The target is a SnoaL-like protein from Microbacterium agarici.

Target sequence: MEINLPSDCGNAPRTIIVGEFVAKWAQGESDAVAEWLADEARWSIVGEGTHLGPRGSREAIPRITAERLDVLSIVAHGRFASCDGYLEAGTTRIAFSHVFRFAGASKSAKVAELRTYLVQTS

Starting nanobody, numbered sequentially along the chain: EVQLVESGGGLVQAGGSLRLSCAASGSISNIRAMGWYRQAPGKQRVVVASIFSDGSTLYSNSVKGRFTISRDNAKNTVYLQMNSLKPEDTAVYYCWLYTKDNEFYWGQGTQVTVSS

A model of the two together, with the target as the first chain:
């Protein structure tokens, strides 16, 4: 998989964590993704369903086997973060956005809520 | 507590190569990932490359194909092999590490200067 991260995001630990999370998510590495999720995590795939706990990652990884991930932006503030970008496989392109809420303000806090928007654009 | 020490920076002509090293010491437990970011004069810090505990790697688009990140688990050391260097690669390069407990550490940086 080709992975392109944004070159203009800051050096905040939460920004780096989001970049690593979305890369593992795009690769379909559900066990790795689960390590960032709090025990009470809620992961909503908007329009499809909500998955509970770290094992919800098994249902939230992409349905396509992507060849390319482009992350366009990563923004973090306080306990919140977001990112957007797209996945590509052959002629298929899926735009995505993730909105994160961490369990607390500390840098060690895990993801408590995650909302994912997916839009196939080709 | 973890301490990170970068080395291997210096002055090199365009097209040349450098290899950066970052040794981690102290109370090291459960490393999740190590990596590099860089900061050019007057610019913000940006991610360069990372390596996970499972050996998988990520690269920023600007260095992909030219830079290779690697890790020696026995020495808790991460390396950045930088080939085909360009003046745009001139920056202070910082090593970073984070643990499975989400504790984040970074070093003091090493200067890389690429002359045209």
């Amino acid at each position: 998989m080709e992975i392109n991260l944004p070159s203009d995001c800051g050096n905040a630990p939460r920004t780096i964590i989001v970049g690593e999370f979305v890369a593992k998510w795009a690769q379909g590495e559900s066990d790795a993704v689960a390590e960032w999720l709090a025990d009470e995590a809620r992961w909503s795939i908007v329009g499809e369903g909500t998955h509970l706990g770290p094992r919800g990652s098994r249902e939230a990884i992409p349905r396509i086997t992507a060849e390319r991930l482009d992350v366009l932006s990563i923004v973090a503030h306080g306990r919140f973060a977001s990112c957007d970008g797209y996945l590509e496989a052959g002629t298929t392109r899926i735009a995505f956005s993730h909105v994160f809420r961490f369990a607390g303000a500390s840098k060690s806090a895990k993801v408590a809520e995650l909302r994912t928007y997916l839009v196939q654009t080709s | 507590e973890v301490q990170l020490v970068e080395s291997g920076g210096g002055l090199v002509q365009a097209g040349g190569s450098l290899r950066l090293s970052c040794a981690a010491s102290g109370s090291i437990s459960n490393i999740r990932a190590m990596g590099w970011y860089r900061q050019a004069p007057g610019k913000q810090r940006v991610v360069v490359a990372s390596i996970f505990s499972d050996g998988s790697t990520l690269y920023s688009n600007s260095v992909k194909g030219r830079f290779t990140i690697s890790r020696d688990n026995a020495k808790n050391t991460v390396y950045l092999q930088m080939n085909s260097l360009k003046p745009e690669d001139t920056a202070v390069y910082y090593c970073w590490l984070y643990t499975k407990d989400n504790e984040f550490y970074w070093g003091q940086g090493t200067q890389v200067t690429v002359s045209s």

All structures and changes in binding described here are computational predictions, with no experimental observation behind them.

The first variant is L58M, in CDR2. The starting nanobody has no reliable placement on the target, so L58 has no contacts to assign. By the model, the variant is more likely to bind, and it becomes the parent sequence. M58 rests against target strand residues I3 and L5 and helix residues E20 and A23. A flexible, unbranched hydrophobic side chain probably fits well between strand and helix.

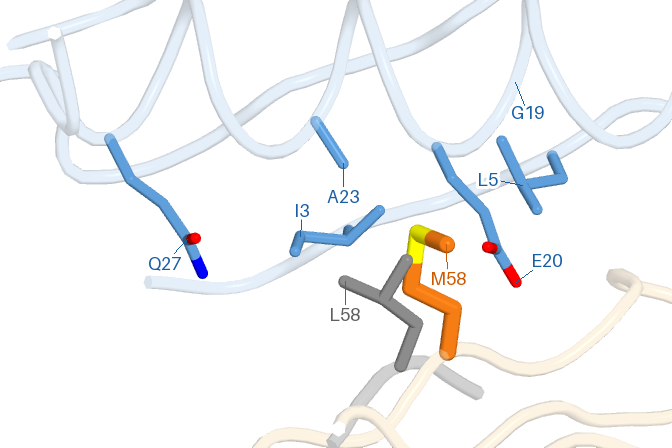
L58M near target I3, L5, E20 and A23, with the old side chain gray, the new one orange and target residues blue. Dashes in these pictures mark polar contacts in a single prediction; the description keeps to bonds found in a majority of the models.

F104Q replaces a CDR3 ring that lies on target helix residues P13, I16 and I17. This variant is predicted to bind much more weakly. The model no longer settles on a binding position, which suggests that this parent depends on the ring covering that hydrophobic patch.

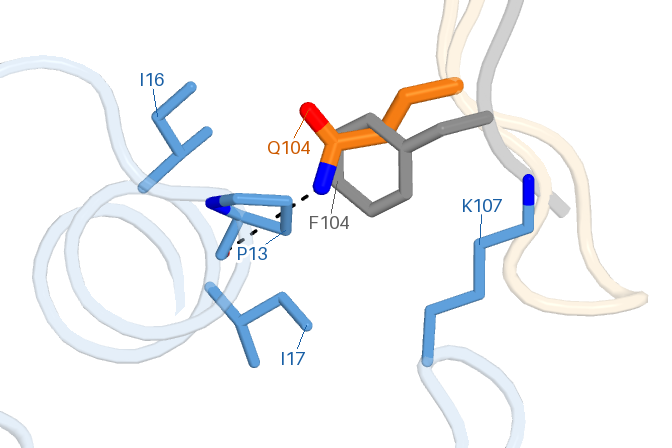
F104Q beside target P13, I16, I17 and K107.

T99N+K100W+E103D changes CDR3, where K100 forms a salt bridge with target E35, while T99 and E103 have no consistent contact. The combination is less likely to bind, by the model. Its placement is uncertain. Losing the charge pair is a plausible cause, but the mutations cannot be judged separately.

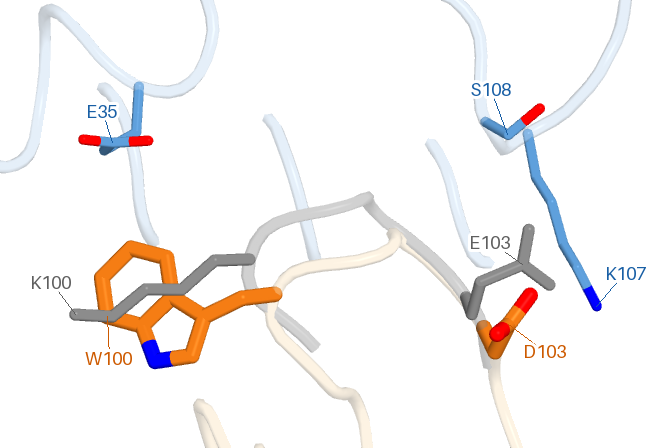
K100W and E103D with target E35, K107 and S108.

Y98 in CDR3 sits against target E20 and hydrogen bonds to it. With Y98W, predicted binding is much weaker. No reliable complex emerges, perhaps because tryptophan is bulkier and lacks the hydroxyl that can reach the glutamate.

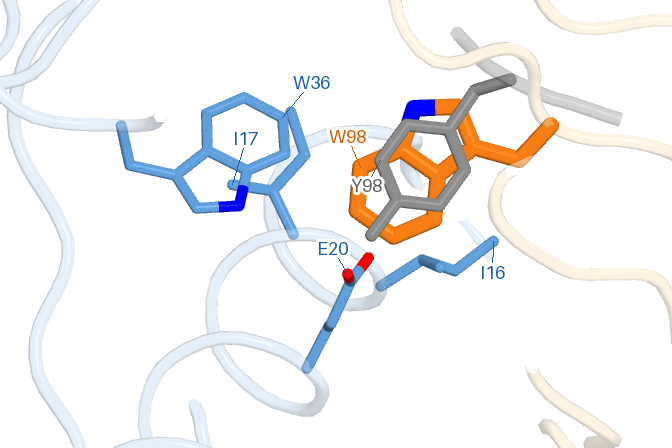
Y98W among target I16, I17, E20 and W36.

F104M puts a flexible hydrophobic chain in place of the ring on target P13, I16 and I17. The model rates it far less likely to bind and cannot dock it with confidence. Hydrophobicity alone seems insufficient at this position.

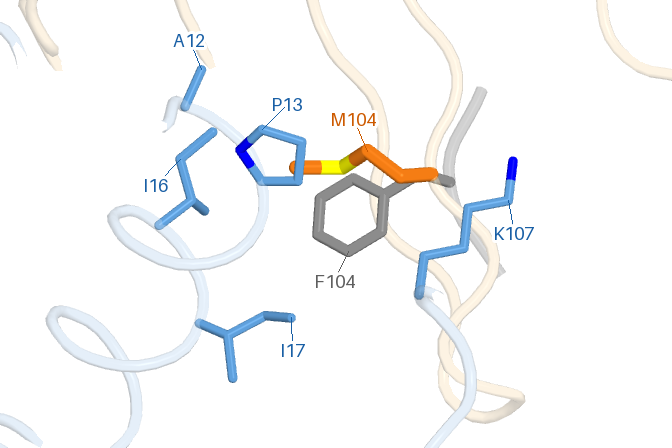
F104M with target A12, P13, I16 and I17.

F104L offers the same target patch a branched aliphatic side chain. It is predicted to bind much more weakly. The binding position is again unresolved, and leucine may cover too little of the surface that the flat ring spans.

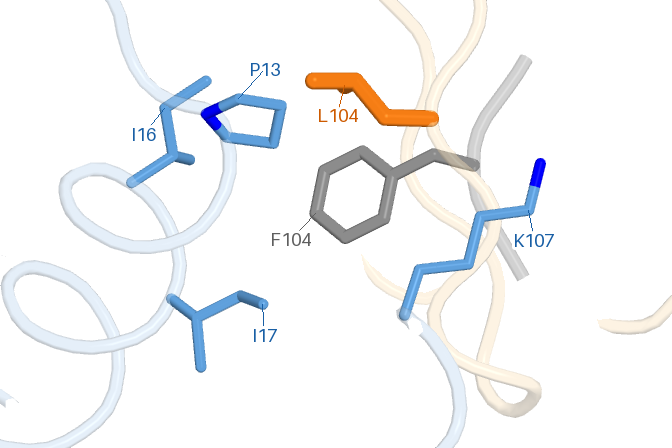
F104L next to target P13, I16 and I17.

F104K exchanges the ring on that patch for a long, positively charged side chain. By the model, binding becomes far less likely. There is no dependable structure to inspect, but a charge probably suits the nonpolar surface poorly, especially with target K107 nearby.

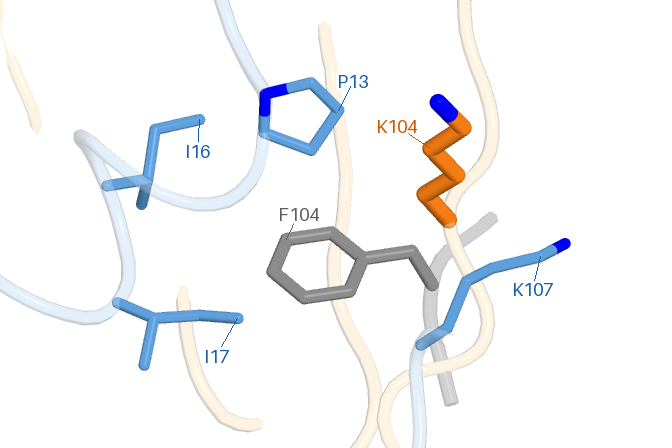
F104K facing target P13, I16, I17 and K107.

R32Q alters a CDR1 arginine that leans on target E35 and W36 and forms a salt bridge with E35. Much weaker binding is predicted. The nanobody loses its defined placement, possibly because glutamine is shorter and cannot supply the charge.

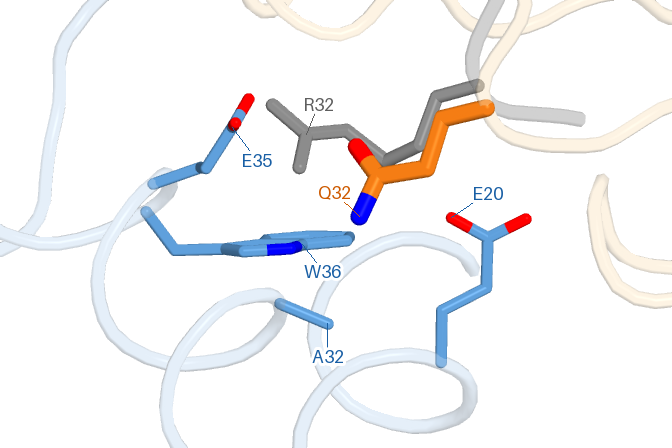
Binder R32Q near target E20, E35 and W36.

F104Y adds a hydroxyl to the ring that contacts target P13, I16 and I17. This variant is far less likely to bind, by the model, and has no settled position. The hydroxyl may be crowded or buried without a partner. Together, the substitutions at 104 suggest that this parent relies on the exact fit of phenylalanine.

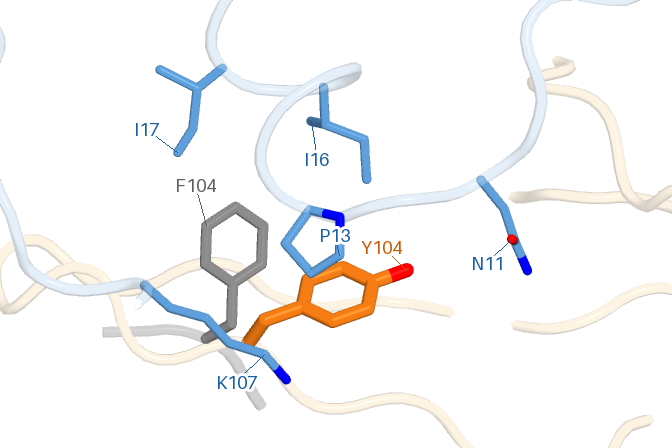
F104Y with target N11, P13, I16 and I17.

D54 in CDR2 makes a salt bridge with K24 on the target helix. D54S is predicted to bind far more weakly. The complex becomes uncertain, consistent with a need for negative charge opposite the lysine.

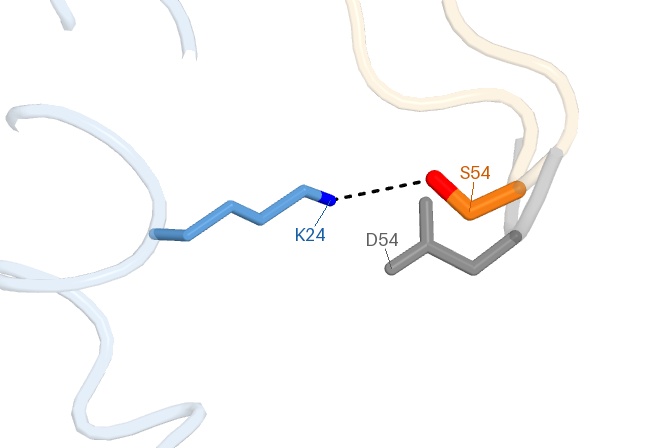
D54S opposite target K24.

M58D puts a short acidic side chain where methionine touches target I3, L5, E20 and A23. The model finds it much less likely to bind and gives no convincing placement. Aspartate would probably give up the hydrophobic packing and bring a negative charge close to E20.

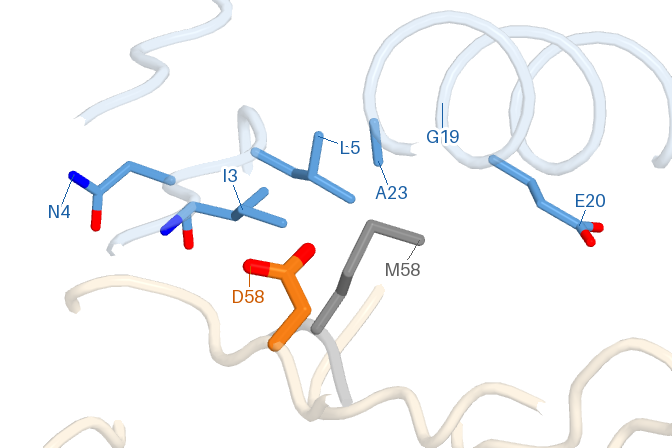
M58D among target I3, L5, E20 and A23.

R32M swaps the arginine at target E35 and W36 for a long, uncharged side chain. Predicted binding weakens sharply. As with glutamine, no firm position is found, so the positive charge looks like the feature both replacements are missing.

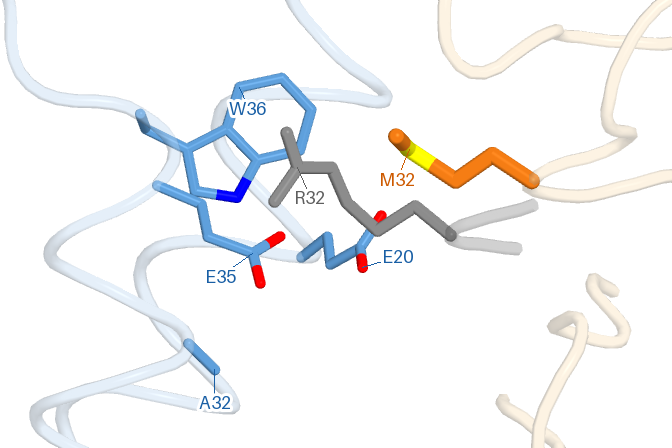
Binder R32M beside target E20, E35 and W36.

A33V+Y98M+E103D changes an alanine that only grazes target E20, the tyrosine that hydrogen bonds to E20, and a glutamate with no regular partner. The variant is predicted to bind more weakly. Its placement is unreliable. Removing the tyrosine hydroxyl could contribute, as with Y98W, but the other mutations may also matter.

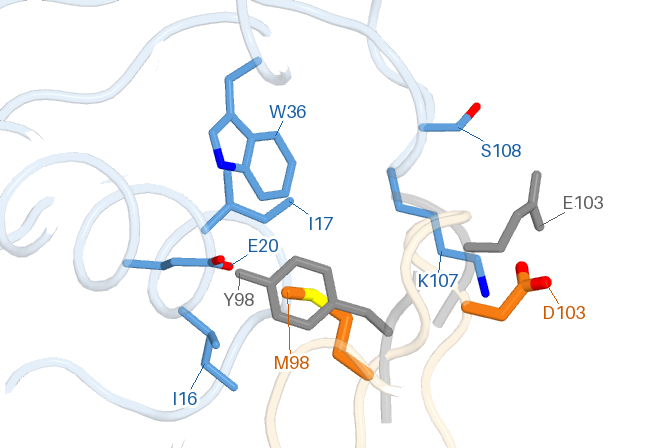
Y98M and E103D with target I16, E20, K107 and S108.

S56T adds a methyl group to a CDR2 serine that hydrogen bonds to target K24. It is predicted to bind much more tightly and becomes the parent sequence. T56 hydrogen bonds to target Q27, binder R32 gains packing and a salt bridge with E20, and framework V46 meets target D8. Meanwhile, binder S50 loses its hydrogen bond to E20, and M58 and Y98 stop packing against that residue. The branched threonine may hold its hydroxyl in a better orientation, though the scattered changes suggest a small adjustment of the whole interface.

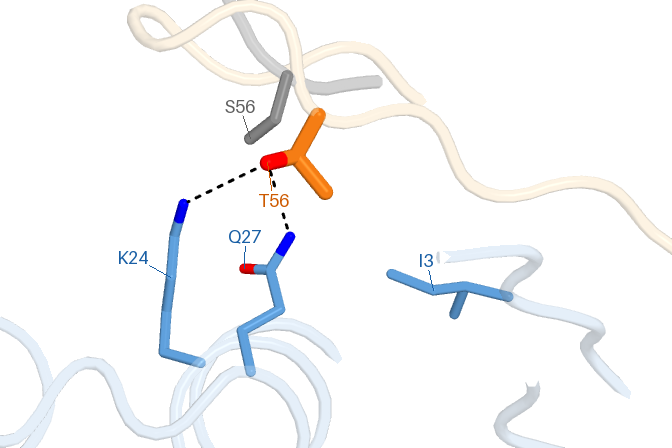
S56T near target I3, K24 and Q27.

N102F enlarges a CDR3 residue that touches target W36 and S108. Predicted binding is about the same, so the parent sequence stays. F102 keeps those contacts and reaches target I17, while binder F52 picks up A23. The position evidently has room for a ring, but the contacts do not explain why the extra packing brings no gain.

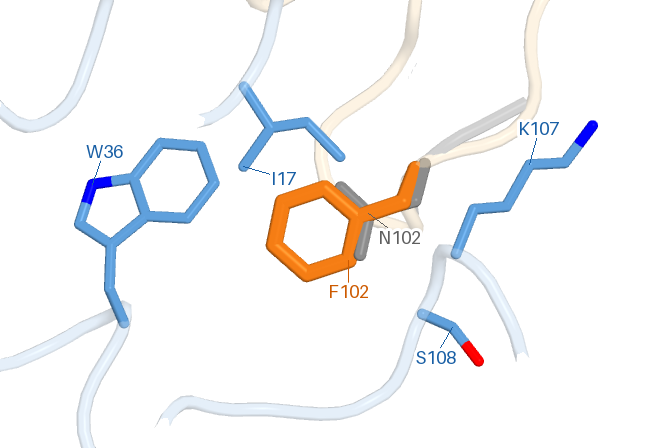
N102F with target I17, W36, K107 and S108.

F104Q is now made in the parent carrying T56, where F104 lies against target P13, I16, I17 and K107. The variant is about as likely to bind, by the model, and is not carried forward. Q104 stays on I16 and hydrogen bonds to the side chain and backbone of target N11. Framework V46 and V47 gain target C9, and V47 also gains L5 while leaving N11. Binder R32 loses its salt bridge with E35, and M58 loses contact with G19. The same mutation was very costly earlier, so T56 may secure the complex enough for polar contacts to substitute for the ring.

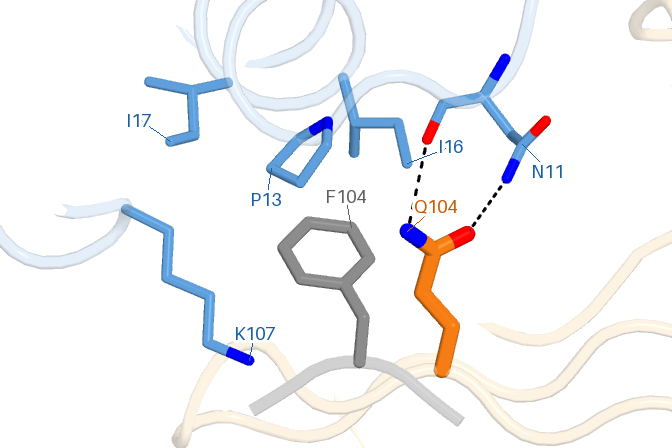
F104Q with target N11, P13, I16 and I17.

T57K+N102L+F104Q changes a CDR2 threonine that just brushes target I3, the asparagine on W36 and S108, and the ring on P13, I16, I17 and K107. This combination is predicted to bind more tightly and becomes the parent sequence. K57 still makes only marginal contact with I3. L102 packs against W36, K107 and S108, and a backbone hydrogen bond links it to K107. Q104 again touches I16 and bonds to N11, with the same rearrangement of V46, V47 and M58, while binder K64 loses a salt bridge with target E2. Since F104Q alone changes little, the gain probably needs at least one of the other mutations. L102 is suggestive given its contacts, but no variant isolates it.

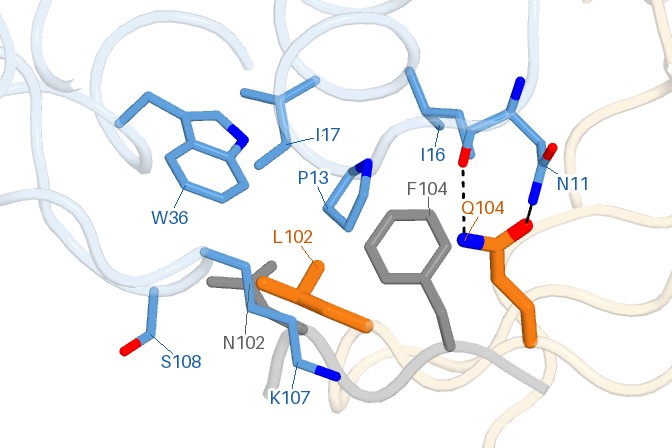
N102L and F104Q with target N11, I16, W36, K107 and S108.

The best design carries S56T+T57K+L58M+N102L+F104Q. It has a confidently modelled interface and is predicted to bind far more tightly than the starting nanobody.

Best sequence: EVQLVESGGGLVQAGGSLRLSCAASGSISNIRAMGWYRQAPGKQRVVVASIFSDGTKMYSNSVKGRFTISRDNAKNTVYLQMNSLKPEDTAVYYCWLYTKDLEQYWGQGTQVTVSS

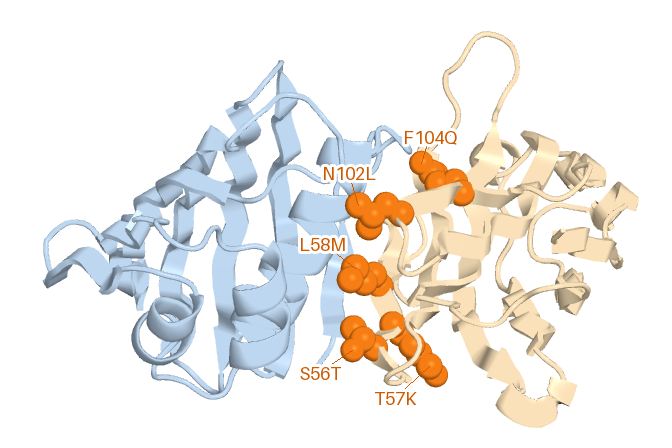
The whole final complex, with the target pale blue, the binder pale orange and the changed side chains as orange spheres.

For this target, the predictions favor a binder that spans the helix running from P13 to Q27 and the neighboring N-terminal strand and loop. Binder position 58 wants a flexible hydrophobic side chain, such as methionine, against target I3, L5 and A23. Threonine at 56 supplies hydrogen bonds to K24 and Q27 in the best design. Complementary charges matter too, with arginine at 32 facing target E20 and E35, and aspartate at 54 facing K24. Binder Y98 and W96 cover target I16, while V47, Y59 and N61 make backbone hydrogen bonds along target I3, L5 and C9, although of these only position 98 was varied.

Position 102 accepts a hydrophobic residue beside target W36 and K107. Position 104 depends on context: only phenylalanine holds up among the residues tried with S56, whereas with T56 a glutamine bonded to target N11 does about as well. The predictions argue against neutralizing binder 32 or 54, placing an acid at 58, or enlarging Y98 to tryptophan. Those penalties all come from the earlier parent, and their size could differ in the best design.